The starting design was a helical minibinder of 76 residues, set against a lipoprotein from Alcaligenaceae involved with copper homeostasis and adhesion, possibly just one domain of it.

Target sequence: MRKTGLAILLASFFAVGCASNPDRETQAPDMHTAEIALDWSGTYGGVFPCADCEAIQVQLELLPNKTYKLRQEYVTNRPGNRIFETGGKFEFDKNNPSLIRLDDKADNSVYFVGEGHVEARDRQTGQPMSTRLNYKLIKK

Starting binder sequence: RRFAITERMLRRLARAFPEHRAEFERFRRRYRRLLRRLGDDGGLSPERREEYEAMLEDLLELLARRYGARLRARAA

Modelled complex:
């Protein structure tokens, strides 16, 4: 494969790093935060990409008391199917009210909360993890 | 070859940001795993190949978003 492609990507990242989507979100009156405006509690499901397995089947339940249950199944041909279940507390992010942050029991994972779905996001920046791969969980 | 060039860059980043060394080492390991999977001709459908290539792009984009401003400041 091409080493020049990787070098171009790094140079492009320097230029692209100046463009930010969440910074431009207008702060609306209190009725427009995801916590207030959306029916966010419920169970969300989907399939995430996996670098060392076939796929990760994910189920995230958000409870009204701001706790969560997370189930991840790593789909693999190797013996010993991998199912991990955890639960804890989450908070809506103070600086970006459309994001929630799970506690350390879920590795401080961050999700964007939208209408009828959530999307896993970069824990540090809140930005999408991918423009091509699916990191959305759909509400059941 | 391309693996070595990118690994050199990741090692340079780990030196430039020693407080994030463990994170850069995790990125380097994931990058290497993805390249190994791309090199395995035996079970890789075209769709699967595109998926791994997108994951490589996403990994590099993540690095740029997390550390791009610091990298630009050092280049200045």
């Amino acid at each position: 494969m091409r080493k020049t492609g990787l070098a171009i990507l790094l140079a492009s990242f320097f230029a692209v790093g100046c463009a930010s989507n969440p910074d431009r979100e207008t702060q609306a009156p209190d009725m427009h935060t995801a916590e207030i405006a959306l029916d966010w509690s419920g169970t969300y499901g989907g399939v995430f990409p996996c670098a060392d397995c076939e796929a990760i089947q994910v189920q995230l339940e958000l409870l009204p008391n701001k706790t969560y249950k997370l189930r991840q199944e790593y789909v693999t041909n190797r013996p010993g199917n991998r199912i991990f279940e955890t639960g804890g507390k989450f908070e809506f992010d103070k600086n970006n009210p459309s994001l929630i942050r799970l506690d350390d029991k879920a590795d401080n994972s961050v999700y964007f909360v939208g209408e009828g779905h959530v999307e896993a996001r970069d824990r540090q920046t809140g930005q999408p993890m991918s423009t091509r791969l699916n990191y959305k969980l759909i509400k059941k | 070859r391309r693996f070595a060039i990118t690994e050199r860059m990741l090692r340079r980043l780990a030196r430039a940001f020693p407080e994030h060394r463990a994170e850069f080492e995790r990125f380097r390991r994931r990058y290497r795993r993805l390249l190994r999977r791309l090199g395995d001709d035996g079970g890789l459908s075209p769709e699967r190949r595109e998926e791994y290539e997108a994951m490589l792009e996403d990994l590099l984009e993540l690095l740029a978003r997390r550390y791009g401003a610091r990298l630009r400041a050092r280049a200045a």

The structures here were computed, and every judgment of binding rests on a predicted interface, with nothing measured. The binder's second and third helices lay across two mostly loop stretches of the target, P49 to E54 and D122 to L133. At the first, binder R37 and R48 hydrogen-bonded to the backbone, while M55 rested against target P49, C50 and A51. The second was met by binder A54, E57, D58, L62, R65 and R66 from the third helix, and by E23 from the second. Each variant was compared with its parent, the best design up to that point, and all mutations are in the binder.

E23M was computed to be unfavorable. In the parent, this glutamate on the second helix accepted a hydrogen bond from target Q124. Methionine has similar reach but is a poor partner for an amide. The variant could not be placed reliably on the target, so blaming the lost bond is an inference.

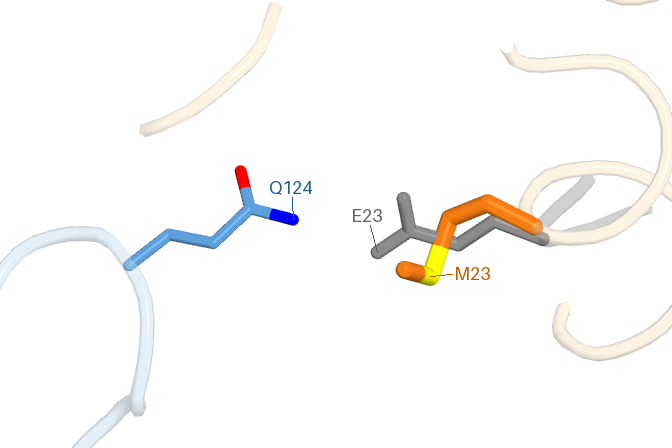
E23M near target Q124, with the variant laid onto the parent's pose, the old side chain in gray, the new one in orange and target residues in blue. Here and below, any dashes link polar atoms that lie close in one sampled model; the text counts only contacts that most of the models share.

R65E was strongly disfavored by the calculation. The arginine had lain along target Q127 and donated a hydrogen bond to the backbone of P128. Glutamate is shorter and cannot donate to a backbone carbonyl, which may explain the penalty, although no dependable pose emerged to show it.

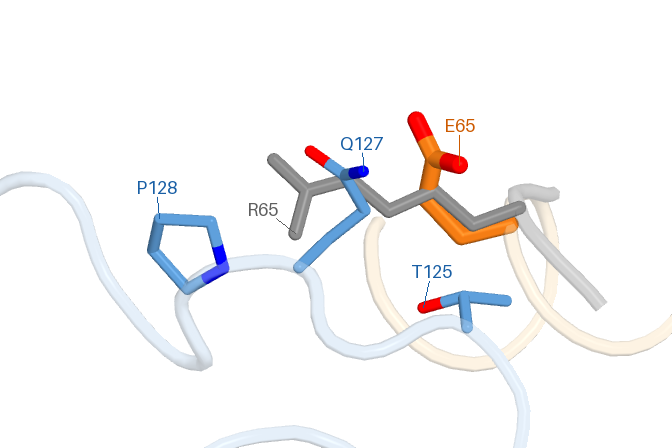
R65E with target T125, Q127 and P128.

The calculation favored E61M, which became the parent. The glutamate, on the third helix, had made no lasting contact with the target, whereas methionine settled against target S130. A flexible nonpolar side chain probably covers this loop better than an unpaired charge. The pose also moved: binder E50 gained a salt bridge to target R132, and binder R48 gave up its packing and backbone hydrogen bond with target E54.

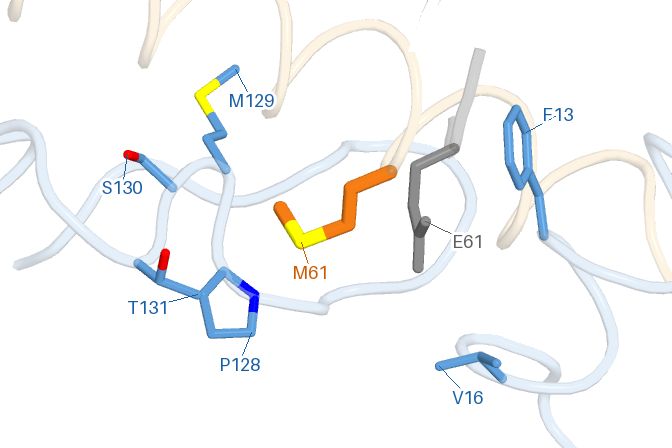
E61M beside target P128 to T131, with F13 and V16 also drawn.

E51Q was also computed to be favorable and was carried forward. The glutamate had rested against target L133, which the glutamine only grazed, and in the shifted pose binder L34 drew back from target A51. These contacts do not explain the gain. One possibility is that a neutral amide is less costly than a charge beside a leucine.

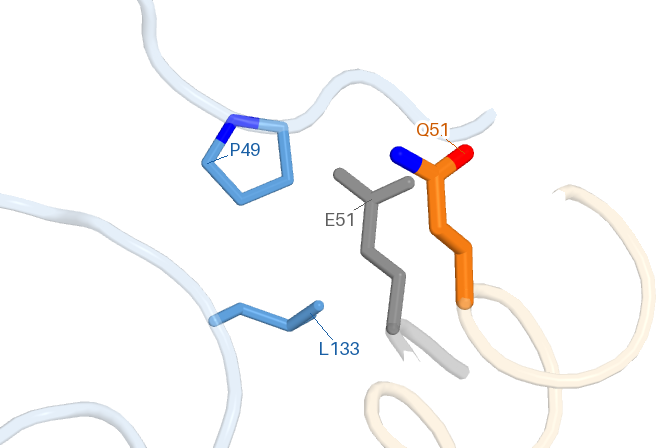
E51Q with target P49 and L133.

D58Y was computed to be highly unfavorable. The aspartate, midway along the third helix's binding face, sat against target S130 and hydrogen-bonded to it. A tyrosine ring may be too large for a place that a short carboxylate fitted, but the variant's placement was too uncertain to confirm this.

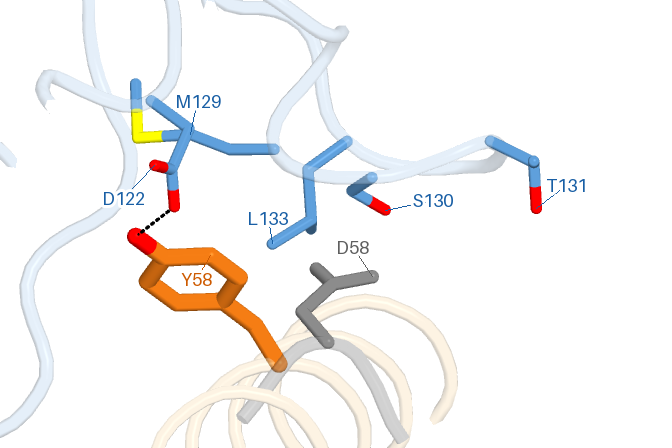
D58Y among target D122, M129, S130, T131 and L133.

E57D made essentially no difference to the calculation, and the parent was kept. The glutamate had formed salt bridges with target R2 and R132, and the shorter aspartate kept only the one to R132. This suggests that the link to R2 added little and that either acid can serve R132.

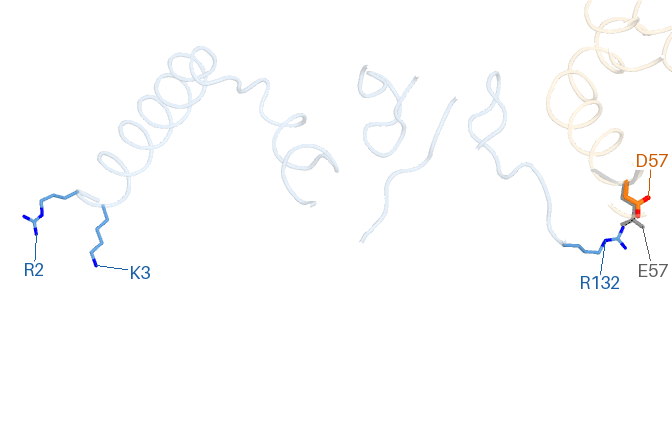
E57D with target R2, K3 and R132.

R66K was disfavored by the calculation, even though it preserved the positive charge. Arginine had formed a salt bridge with target D122 while lying against Q124. In a shifted pose, lysine hydrogen-bonded to Q124 and no longer paired with D122. The longer, flat guanidinium group seems better able to engage both residues at once.

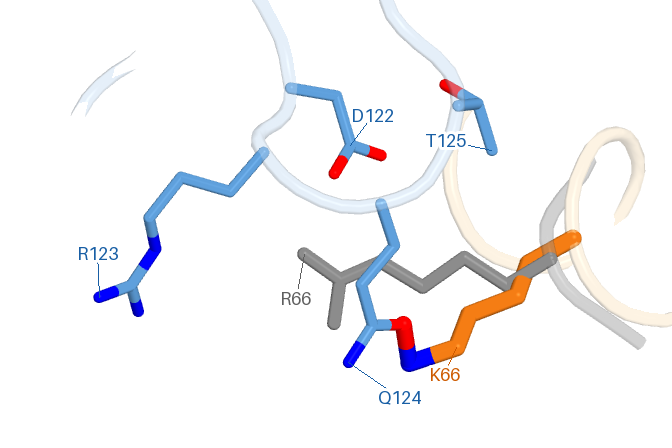
R66K with target D122, R123, Q124 and T125.

R48K and A64S together were computed to be unfavorable. Binder R48 had hydrogen-bonded to the backbone of target C50 and C53, while lysine bonded to that of C53 and E54. Position 64 made no sustained contact as either alanine or serine, and binder Q51 closed onto target L133. The altered backbone bonding is the more visible suspect, but the two mutations cannot be separated here.

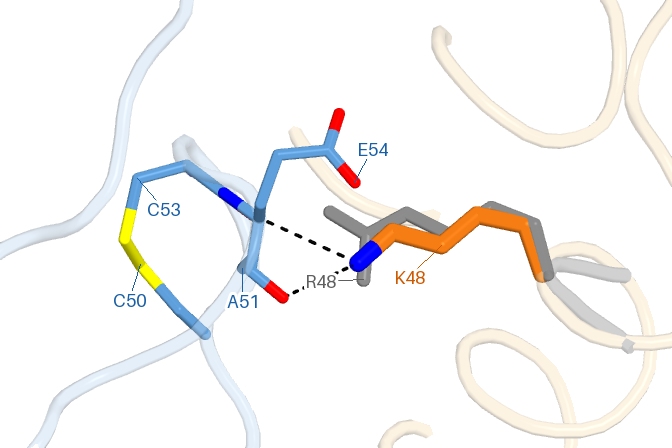
R48K with target C50, A51, C53 and E54.

M55Q came out of the calculation as unfavorable. Methionine had touched target P49, C50, A51 and L133, joining the two stretches of the site. Glutamine stayed against P49 and L133 and hydrogen-bonded to the backbone of C50 and A51. As the pose moved, binder R33 and L34 gained packing, but R48 lost its backbone bonds to target C50 and C53, and binder R26 came close to the like-charged target R123. The new hydrogen bonds apparently did not make up for a nonpolar fit and the arginine's hold.

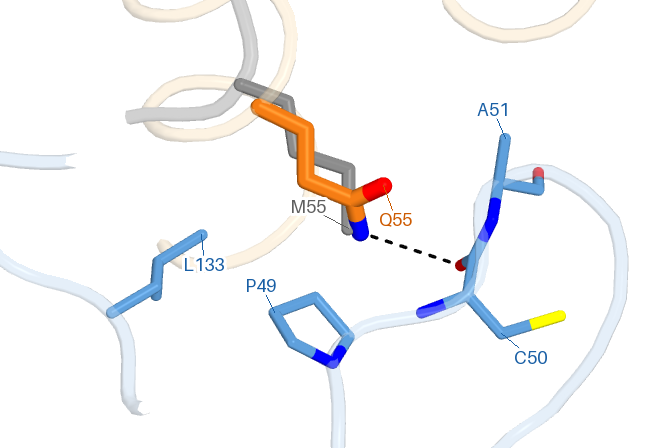
M55Q with target P49, C50, A51 and L133.

The calculation strongly disfavored A54E. Binder A54 had nestled against target R132 and L133. Glutamate kept those contacts and added a salt bridge to R132 and a hydrogen bond to S130, while the pose shifted and binder Q51 met target L133. The contacts alone would suggest a gain. The likely cost lies in forcing a larger, charged group into a close approach, near the binder's own acidic E57 and D58.

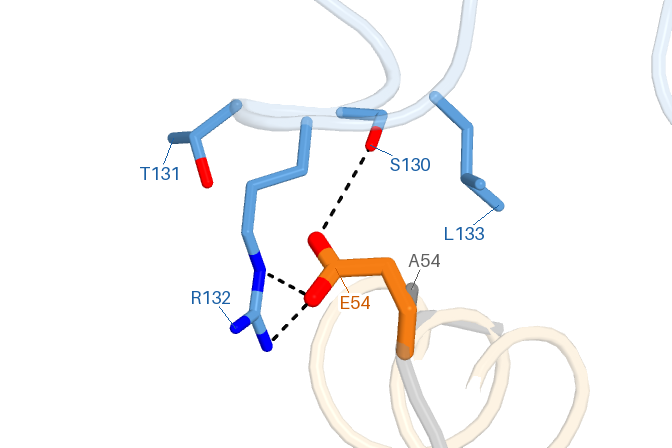
A54E with target S130, T131, R132 and L133.

A54D combined with R65V was likewise computed to be highly unfavorable. Aspartate lay against target R132 and L133 and formed a salt bridge with R132, again in a shifted pose. Valine touched target T125 and Q127 but could not replace the arginine's bond to the P128 backbone. Both positions had already fared badly with other substitutions, so either mutation or both could be responsible.

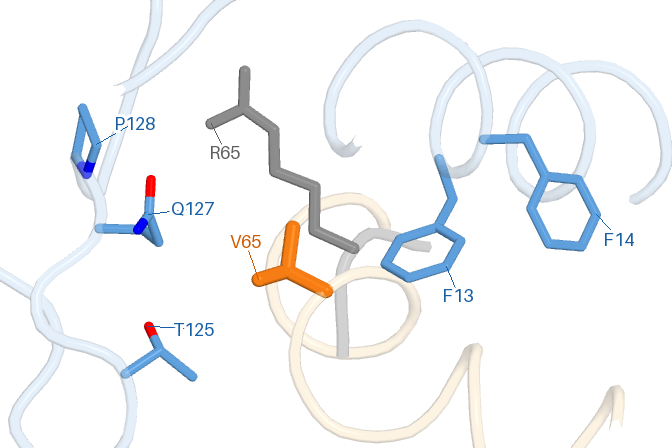
R65V with target T125, Q127 and P128, along with F13 and F14.

Y67L was heavily disfavored by the calculation, and the variant had no trustworthy placement. The tyrosine had only brushed target Q124, too slight a contact to account for the result. Its ring may instead support the packing of the binder's own helices, though this is conjecture.

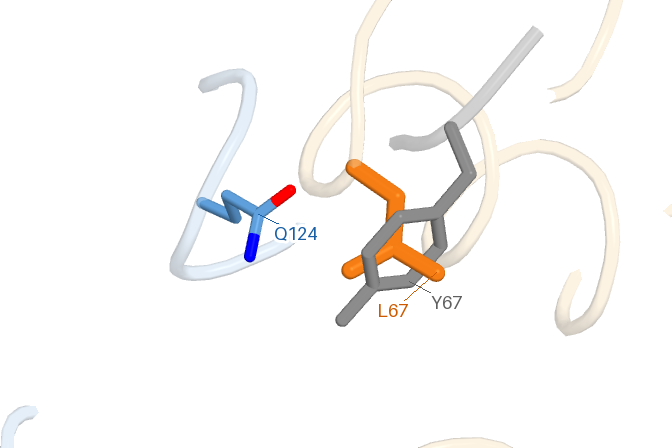
Y67L near target Q124, with the variant laid onto the parent's pose.

D58H was computed to be highly unfavorable and also left the pose uncertain. Histidine can form hydrogen bonds, yet it did not stand in for the aspartate that met target S130. Like tyrosine, it adds a ring and removes the negative charge, so size, charge or both may matter here.

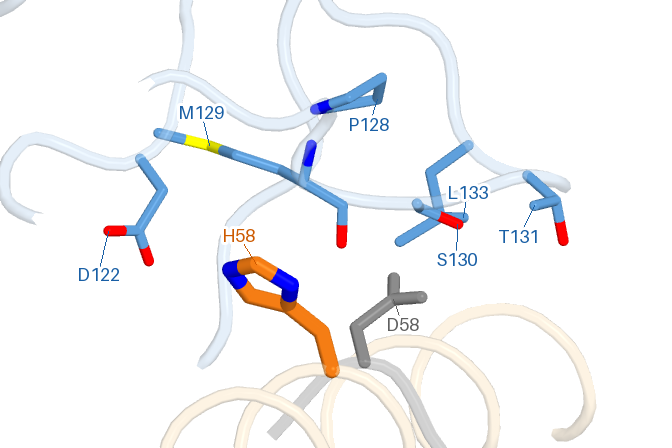
D58H among target D122, P128 to T131, and L133.

L62I together with R72A was favored by the calculation, and the double mutant became the parent. Leucine had leaned on target D122, whereas isoleucine, in a shifted pose, met target M129, a more natural partner for a hydrocarbon side chain. Binder R72 had only skimmed target S12 and A15, and alanine made no persistent contact. The nonpolar pairing is a plausible source of the gain, but neither mutation was tried alone.

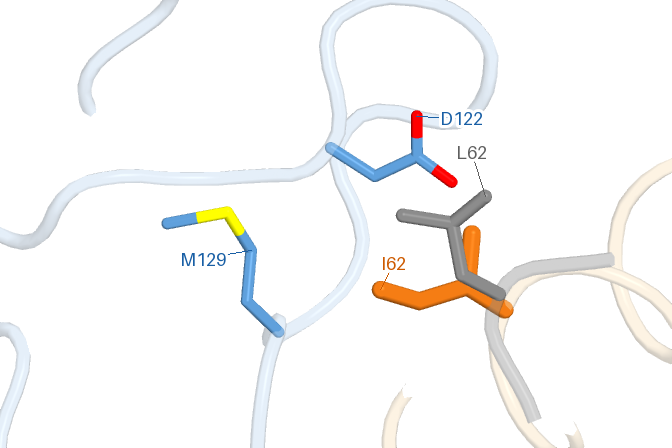
L62I with target D122 and M129.

L34M was computed to be unfavorable. On the second helix, leucine and methionine each made only glancing contact with target A51, but in the variant binder M55 lost its contact with target L133. The effect may therefore be indirect, with position 34 helping to set how neighboring side chains meet the target.

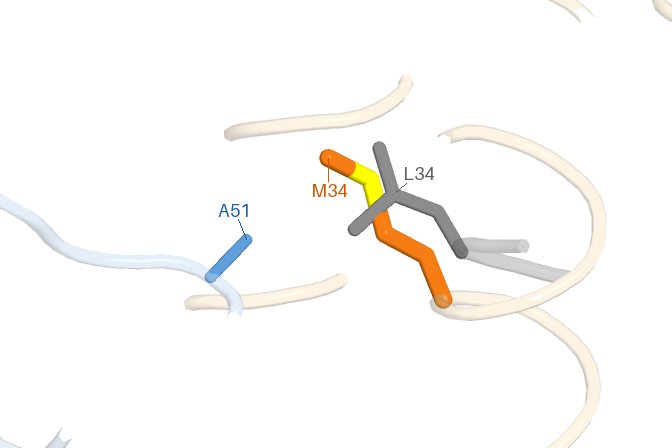
L34M with target A51.

R48H was strongly disfavored by the calculation. In this parent, the arginine hydrogen-bonded to the backbone of target C50, A51 and C53, while histidine bonded only to target E54. The pose shifted, separating binder Y52 from target A51 and binder A54 from target R132, and new packing by binder R33, L34 and Q51 did not compensate. Histidine probably lacks the reach and spread of donors needed to hold this loop.

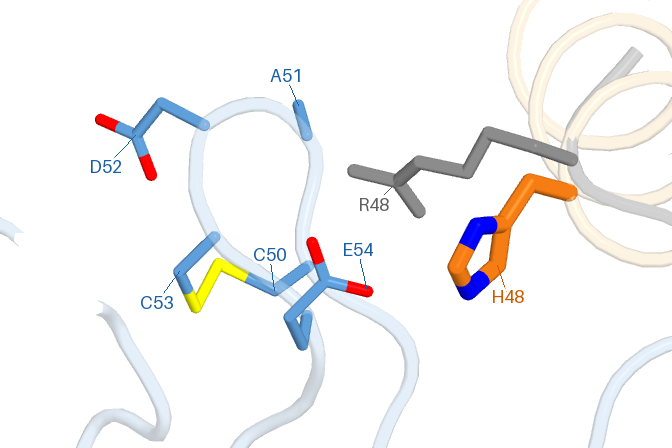
R48H with target C50, A51, D52, C53 and E54.

Pairing L34M with R48K was computed to be unfavorable. Methionine now sat more firmly against target A51, and lysine bonded to the backbone of target C50, C53 and E54 but not A51. Binder Q51 gained contact with target P49 and L133, while binder R66 came near the like-charged target R123. Since L34M had been disfavored alone, the lysine's share is unclear, but it did not rescue that mutation.

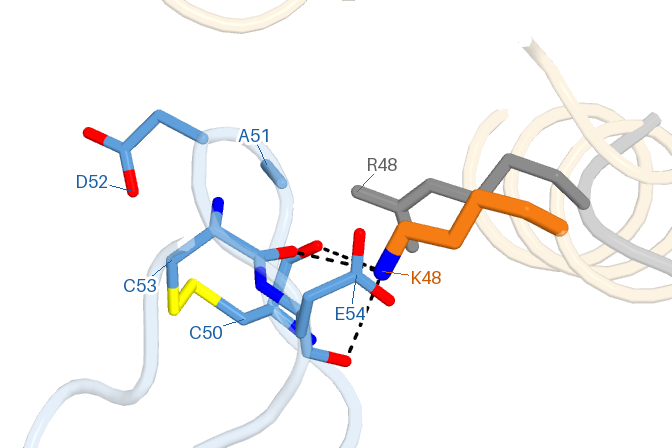
R48K with target C50, A51, D52, C53 and E54.

The calculation strongly disfavored L34Y with R66H. Tyrosine pressed against target A51, which leucine had only grazed. Histidine touched and hydrogen-bonded to target D122 and Q124, but the salt bridge to D122 passed to binder R65. In the shifted pose, binder E23 lost its bond to target Q124, and binder R37 lost its contacts with the target A51 backbone and D52. Those losses probably outweighed the local gains, though they cannot be assigned to either mutation.

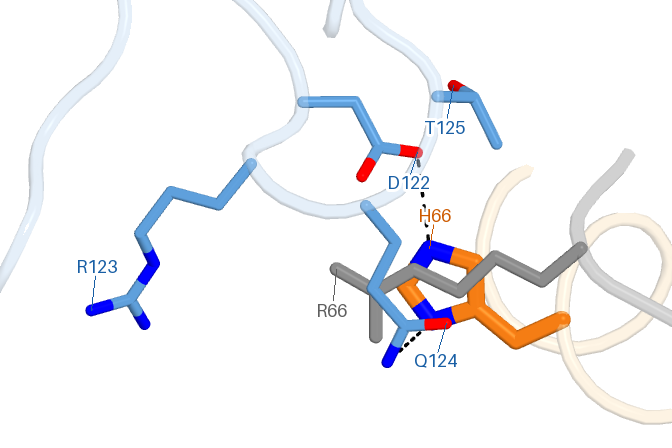
R66H with target D122, R123, Q124 and T125.

E23F was computed to be highly unfavorable. Phenylalanine gave up the hydrogen bond to target Q124 and found no stable contact in its place. Binder R65 gained contact with target T125, but binder I62 came away from target M129. Together with E23M, this suggests that position 23 needs a polar partner for Q124.

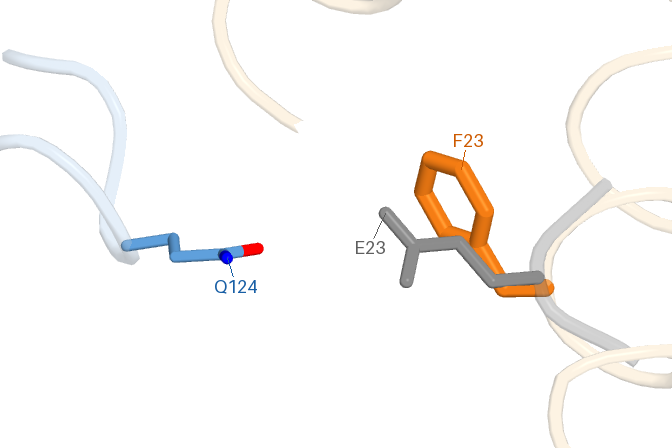
E23F near target Q124.

The best design overall carried E51Q, E61M, L62I and R72A. The calculation favored it by a wide margin over the start, and its interface was predicted with confidence.

Final binder sequence: RRFAITERMLRRLARAFPEHRAEFERFRRRYRRLLRRLGDDGGLSPERREQYEAMLEDLLMILARRYGARLAARAA

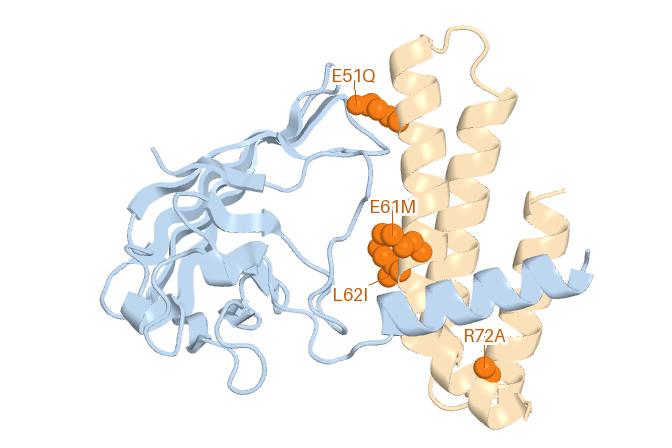
The whole final complex, with the target in pale blue, the binder in pale orange and the side chains that differ from the start as orange spheres.

At the target's P49 to E54 stretch, the predictions favor a binder that hydrogen-bonds to the backbone, with arginine at position 48 reaching target C50, A51 and C53. Binder R37 and Y52 also bonded to the target A51 backbone, though neither was varied. Binder M55 supplied the nonpolar link from this loop to target L133. Nearby, the predictions favor a small, uncharged alanine at binder position 54, glutamine over glutamate at 51, and leucine at 34.

Along the target's D122 to L133 stretch, they favor aspartate at binder position 58 and methionine at 61 against target S130, and accept either acid at 57 for target R132. Arginine is preferred at binder position 65 for target Q127 and the P128 backbone, and at 66 for target D122 and Q124, with glutamate at 23 also meeting Q124. Isoleucine at 62 against target M129 is supported only in combination with R72A.

The changes to avoid, on these predictions, are rings at binder position 58, acids at 54, nonpolar residues at 23, shorter replacements for the arginines at 48, 65 and 66, and leucine in place of Y67. Extra polar contacts were no guarantee of a better predicted interface: M55Q and A54E both added them and were disfavored, while the mutations carried forward removed a charge or changed nonpolar packing.